The target was Protein RnfH from Actinobacillus succinogenes.

Target sequence: MEQINIEIAYAYPHNHYLKSFTLDAGTTVQSAILQSGILAQYTDIDLRKNKIGIFARPVKLTDVLKNGDRIEIYRPLLADPKEIRRKRAAQQAARQKGKI

Starting minibinder sequence: PMSDDQLVDMIATQVLGYAYNEGIELSEEDARDLQEFIRENRDEVRESLQDEAAFDELLEKAYEWLLNR

Backbone model:
């Protein structure tokens, strides 16, 4: 019985998830994510919405993993760069206004 | 605990994912240049472990850099 070693990563601001797993050869991306328990731990992840890649290359949930792969679950696409800049400016202003 | 290199790699990967979602094709050289850009922002990389605003700011900064390179 052949085994593969893979990682699953999710960039989370306070506590980035990065864990390693030893799985059977032939395991799919979806099966690995389900076996990991990450969906129960991070309820904001939705495999129908979040894009998934391996080393930045897009993958399908049905793709078979290779030894050494890192499954990467991405945050949703940012909708508007101007809105992000507005939020940042507002947060910086709040800090300067005497926030301890 | 995650190393700075691992964090840089995860941030770069997420920015590349944004580019892919927009239909932008990038070379491996572009990916390496993006990682170097993020590494140059060492203070922001370290802050992103503890501060959501710093994390979002670094993602935006790196993505804008990539789009305008």
């Amino acid at each position: 019985m052949e085994q593969i070693n893979i990682e699953i990563a999710y960039a989370y601001p306070h506590n980035h998830y990065l864990k390693s797993f030893t799985l059977d050869a032939g395991t799919t991306v979806q099966s690995a994510i389900l076996q990991s328990g990450i969906l129960a731990q991070y309820t904001d992840i939705d495999l129908r919405k979040n894009k998934i890649g391996i080393f930045a290359r897009p993958v399908k949930l049905t793709d078979v993993l290779k030894n050494g792969d890192r499954i990467e679950i991405y945050r949703p696409l940012l909708a508007d760069p101007k809105e992000i800049r507005r939020k940042r400016a507002a947060q910086q202003a709040a800090r300067q206004k005497g926030k301890i | 605990p995650m190393s700075d290199d691992q964090l840089v790699d995860m941030i770069a990967t997420q920015v590349l994912g944004y580019a892919y979602n927009e239909g932008i094709e990038l070379s491996e050289e572009d990916a390496r240049d993006l990682q170097e850009f993020i590494r140059e922002n060492r203070d922001e990389v370290r802050e992103s472990l503890q501060d959501e605003a710093a994390f979002d700011e670094l993602l935006e900064k790196a993505y804008e850099w990539l789009l305008n390179r």

Everything said here about structure and binding comes from computational predictions, not measurements.

The first trial made the edit D9E in the binder's first helix, where D9 formed a salt bridge with target R70. In the modelled complex, the variant bound about as favorably as the starting design, which remained the current lead. E9 kept the salt bridge, suggesting that either acidic side chain could reach the arginine.

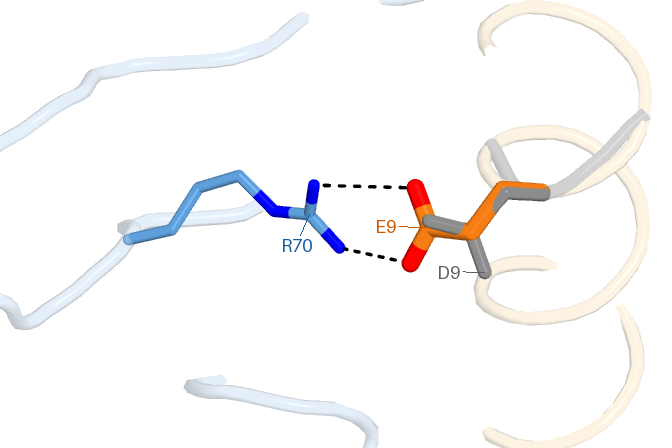
D9E beside target R70, with the old binder laid onto the new pose, the old side chain gray, the new one orange and the target blue. Dashes in these pictures mark polar contacts in a single prediction; the text counts only contacts that most of the models share.

Trial 2 made E60N in the third helix, where E60 lay against target I84 and paired with target R88. With this edit, the binder was predicted to outbind the current lead, and replaced it. The pose shifted, and N60 met target L77 and hydrogen-bonded to the backbone of target A79. A short, neutral amide apparently suited this stretch of loop backbone.

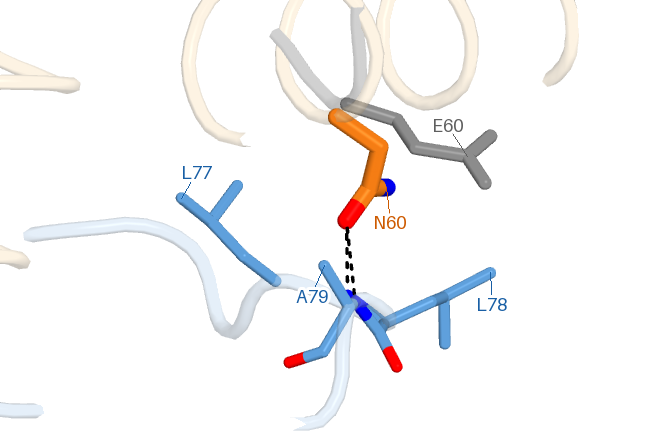
E60N with target L77, L78 and A79, the old binder laid onto the new pose.

Trial 3 combined D9T and N60R, changing the partners of target R70 and of target L77 and A79. Much weaker binding was predicted, and both edits were dropped. T9 only grazed target R70, and R60 only grazed target L77. Losing either the salt bridge or the backbone hydrogen bond could have been responsible.

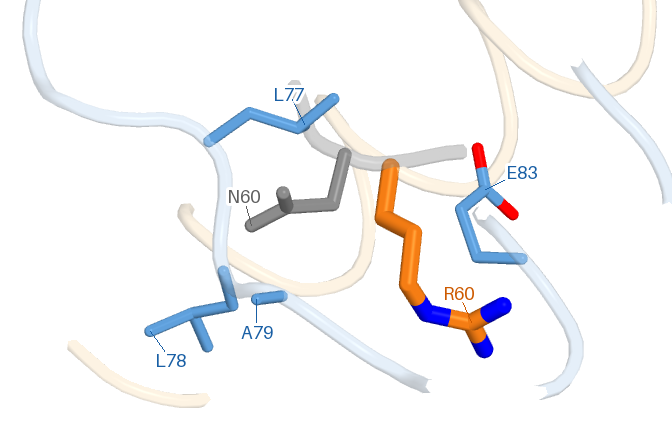
N60R with target L77, L78, A79 and E83.

Trial 4 paired Q50V in the second helix with L67I in the third. The backbone of Q50 hydrogen-bonded to target H14, while L67 touched target I84 and bonded through its backbone to target R88. The modelled variant bound far less favorably than the current lead. In a shifted pose, V50 kept its hydrogen bond, but I67 had no stable contact. That cast suspicion on L67I without isolating it.

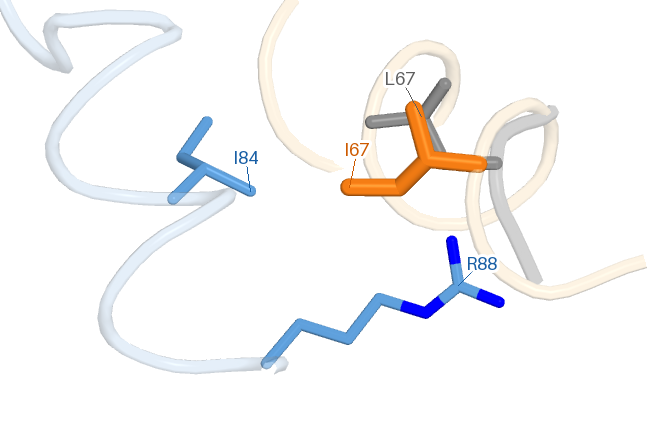
L67I with target I84 and R88, the old binder laid onto the new pose.

Trial 5 made N60F, replacing the asparagine that met target L77 and A79. With phenylalanine there, the binder was expected to fall far short of the current lead. F60 merely brushed target L77 and L78. Its ring could not replace the hydrogen bond, which probably mattered more than added hydrophobic surface.

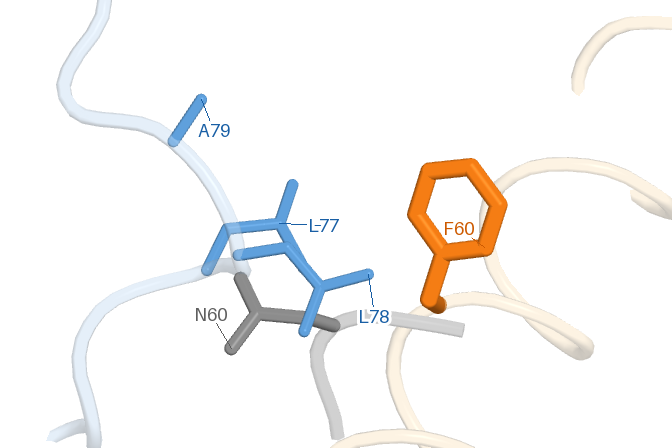
N60F with target L77, L78 and A79.

Trial 6 made M10N in the first helix, where methionine rested against target A11 and H16. Predicted binding was much weaker than the current lead's. The variant could not be placed reliably, so its contacts were unknown, but a shorter, polar side chain plausibly failed to cover this patch.

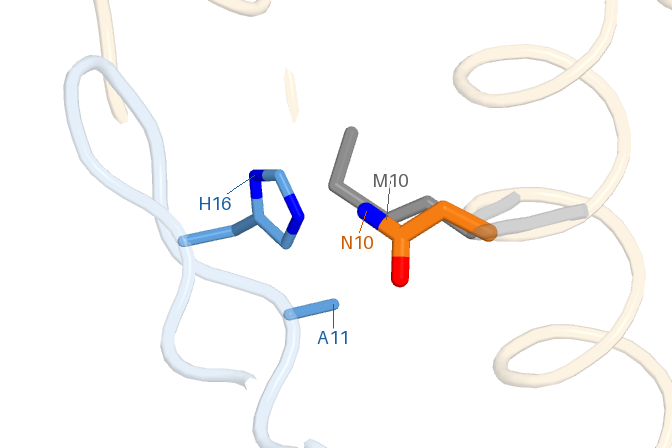
M10N with target A11 and H16, the variant laid onto the earlier pose.

Trial 7 made L67A, trimming the leucine that contacted target I84 and R88. In the computed complex, the variant bound far less favorably than the current lead. The pose shifted and A67 held no steady contact. Since isoleucine had also lost contact, leucine's particular reach and shape seemed important.

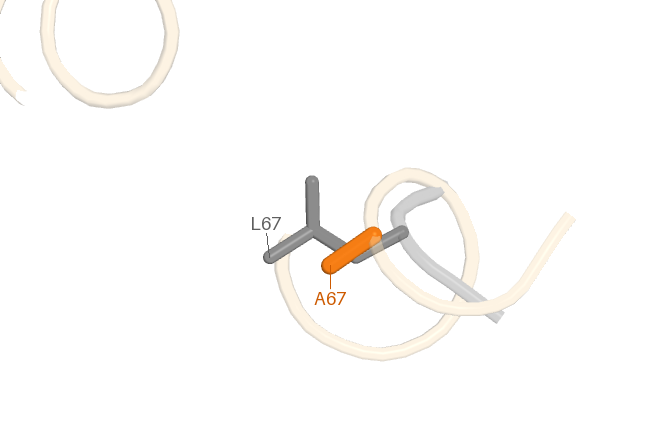
L67A with the old binder laid onto the new pose and no target residue near enough to draw.

Trial 8 made L16A at a first-helix residue that only skimmed target A56. With this edit, the binder was predicted to underperform the current lead. A16 still skimmed that residue, but binder M10, T13 and Q14 lost packing against target H16, E72 and R75, respectively. The leucine may have helped seat the helix indirectly.

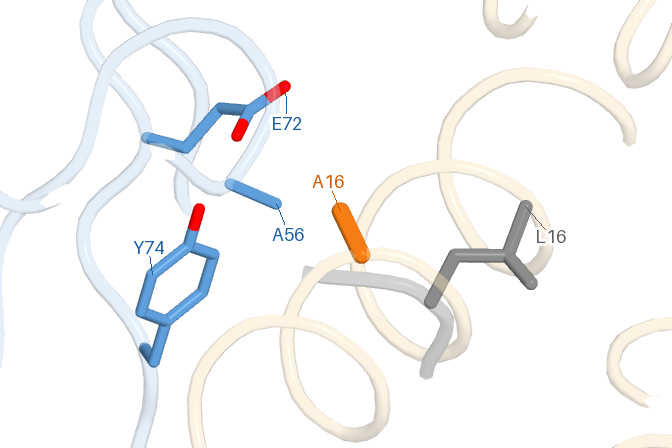
L16A with target A56, E72 and Y74.

Trial 9 combined N60E and N68R. N60 engaged target L77 and A79, whereas N68 lightly touched target I84, K87 and R88. The variant was expected to bind much more weakly than the current lead. E60 just reached target L78, and R68 just reached target R88. This agreed with the earlier preference for asparagine at position 60, although the share due to N68R was unknown.

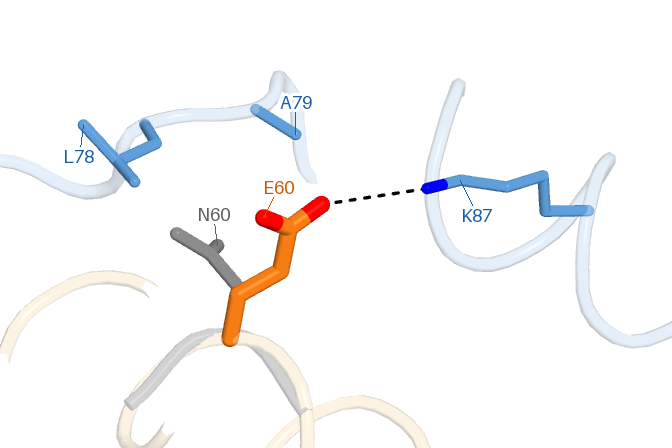
N60E with target L78, A79 and K87, the old binder laid onto the new pose.

Trial 10 made L59K in the third helix, where leucine leaned on target R75. The modelled variant bound far less favorably than the current lead, and no dependable pose emerged. Putting a positive charge beside arginine, in place of nonpolar packing, was a plausible cause.

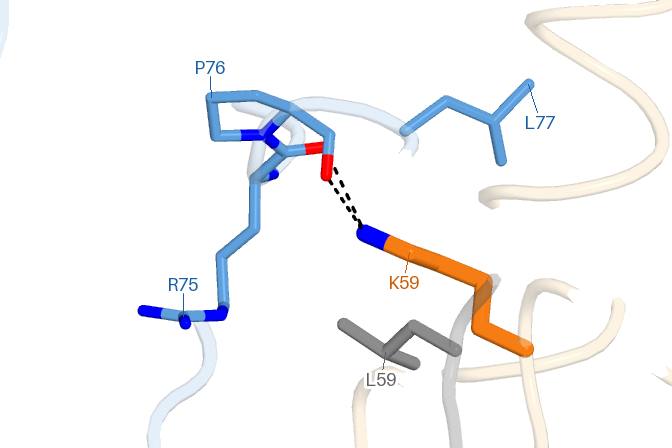
L59K with target R75, P76 and L77.

Trial 11 made L59F at the same contact with target R75. With this edit, the binder was predicted to trail the current lead by a wide margin, and its placement was again uncertain. Hydrophobicity alone seemed insufficient, and both substitutions suggested a need for leucine's size and shape.

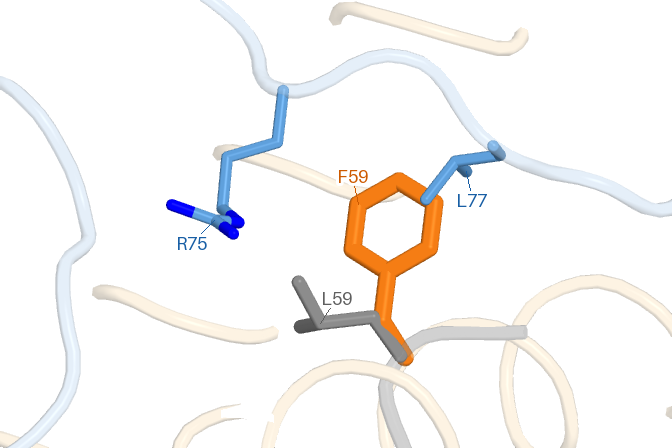
L59F with target R75 and L77, the variant laid onto the earlier pose.

Trial 12 combined N21F and L67I. First-helix N21 lay against target K51 and P58, and L67 met target I84 and R88. Much weaker binding than the current lead's was predicted. With no trustworthy pose, contacts could not explain the result or separate the edits.

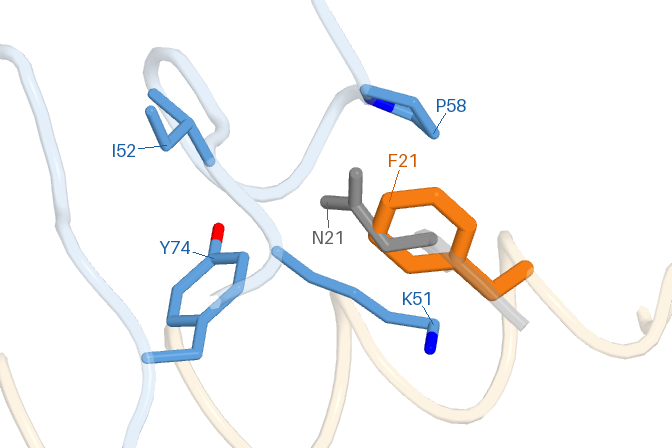
N21F with target K51, I52, P58 and Y74.

Trial 13 made L49K in the second helix, where the backbone of L49 hydrogen-bonded to target H14. In the modelled complex, the variant bound less favorably than the current lead. K49 only grazed target P13 and H14, and binder D9 and T13 lost their bonds to target R70. The leucine side chain perhaps helped position the helices for these interactions.

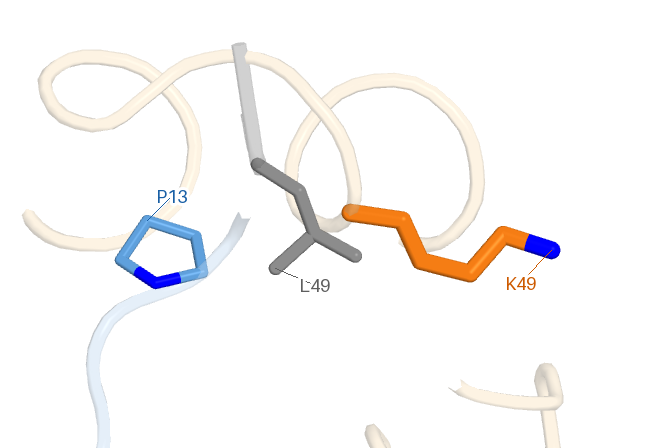
L49K with target P13, the old binder laid onto the new pose.

Trial 14 made Q14N in the first helix. Q14 touched target A11, Y74 and R75, hydrogen-bonding to the arginine's backbone. With this edit, the binder was predicted to outbind the current lead, and took its place. N14 kept the hydrogen bond and the contacts with target Y74 and R75, while binder Y18 gained a bond to the backbone of target L77. The shorter amide may have let the helix settle better against this loop.

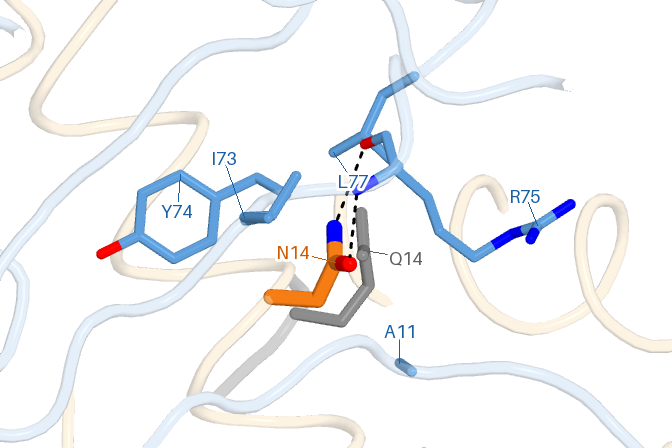
Q14N with target A11, I73, Y74, R75 and L77.

Trial 15 combined Y18F in the first helix with E64R in the third. Y18 lay against target K51, Y74, P76 and L77 and bonded to the leucine's backbone, while E64 scarcely reached target A79. Stronger binding was predicted, and both edits entered the current lead. F18 kept the packing without the hydrogen bond, and R64 brushed target L78 and A79. The tyrosine hydroxyl thus seemed dispensable, although neither edit could be credited alone.

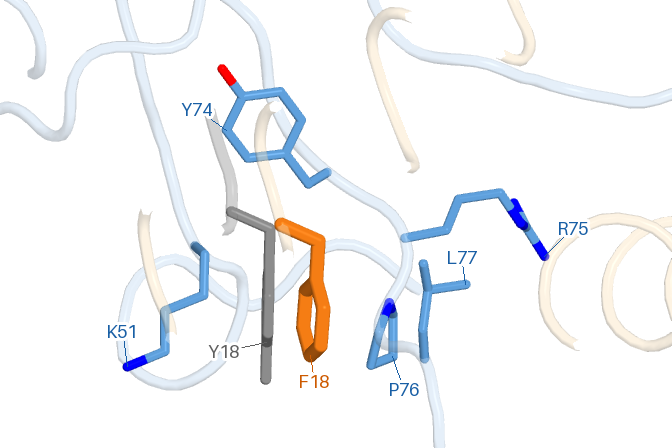
Y18F with target K51, Y74, R75, P76 and L77.

Trial 16 made Q50V alone, at a glutamine now in only faint contact with target H14. The modelled variant bound about as favorably as the current lead, and the edit was not kept. V50 bonded to target H14 through its backbone, which may explain why the side chain mattered little. This pointed further toward L67I in trial 4, though the background differed.

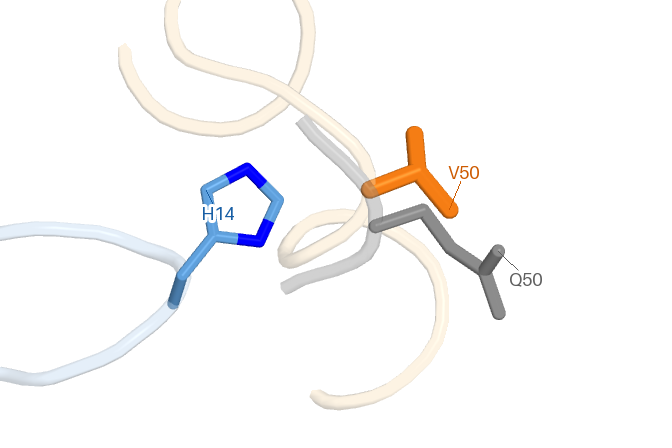
Q50V with target H14.

Trial 17 combined D9E and Y20I in the first helix, where D9 paired with target R70 and Y20 rested on target A56. With both edits, the binder was predicted to outbind the current lead, and succeeded it. E9 kept the salt bridge, I20 lightly touched target A56 and P58, and binder T13 lost its hydrogen bond to target R70. These contacts did not explain the gain. D9E had been neutral earlier, hinting at Y20I, but that edit was never tested alone.

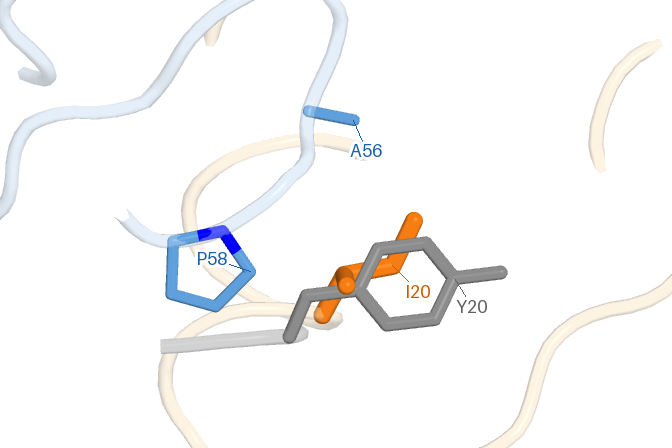
Y20I with target A56 and P58.

The best design overall carried D9E, Q14N, Y18F, Y20I, E60N and E64R. It was predicted to bind far better than the start, with a confidently modelled interface.

Final sequence: PMSDDQLVEMIATNVLGFAINEGIELSEEDARDLQEFIRENRDEVRESLQDEAAFDELLNKAYRWLLNR

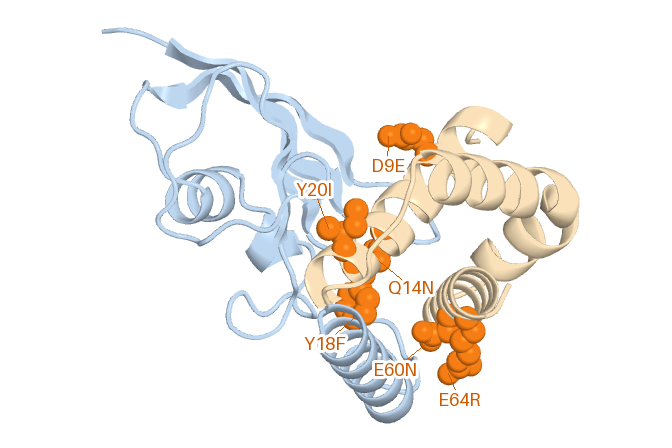
The final complex, with the target pale blue, the binder pale orange and the side chains that differ from the start as orange spheres.

Taken together, the predictions favored a binder that engaged the target loop from Y74 to A79 through both packing and backbone hydrogen bonds. Short amides suited binder positions 14 and 60, which in the final model bonded to the backbones of target R75 and L78. Around them, the favored binder had an aromatic ring at 18, methionine at 10 against target A11 and H16, leucine at 59 against target R75 and L77, and leucine at 67 against target I84. Either acidic residue at binder position 9 paired with target R70. Binder F55, D56 and Y63 also lined the interface but were never varied.

The predictions disfavored a bulky or charged residue at binder position 60, a short polar one at 10, lysine at 49 or 59, phenylalanine at 59, and alanine at 16 or 67. They favored keeping these nonpolar side chains intact and matching polar ones closely to the target's backbone.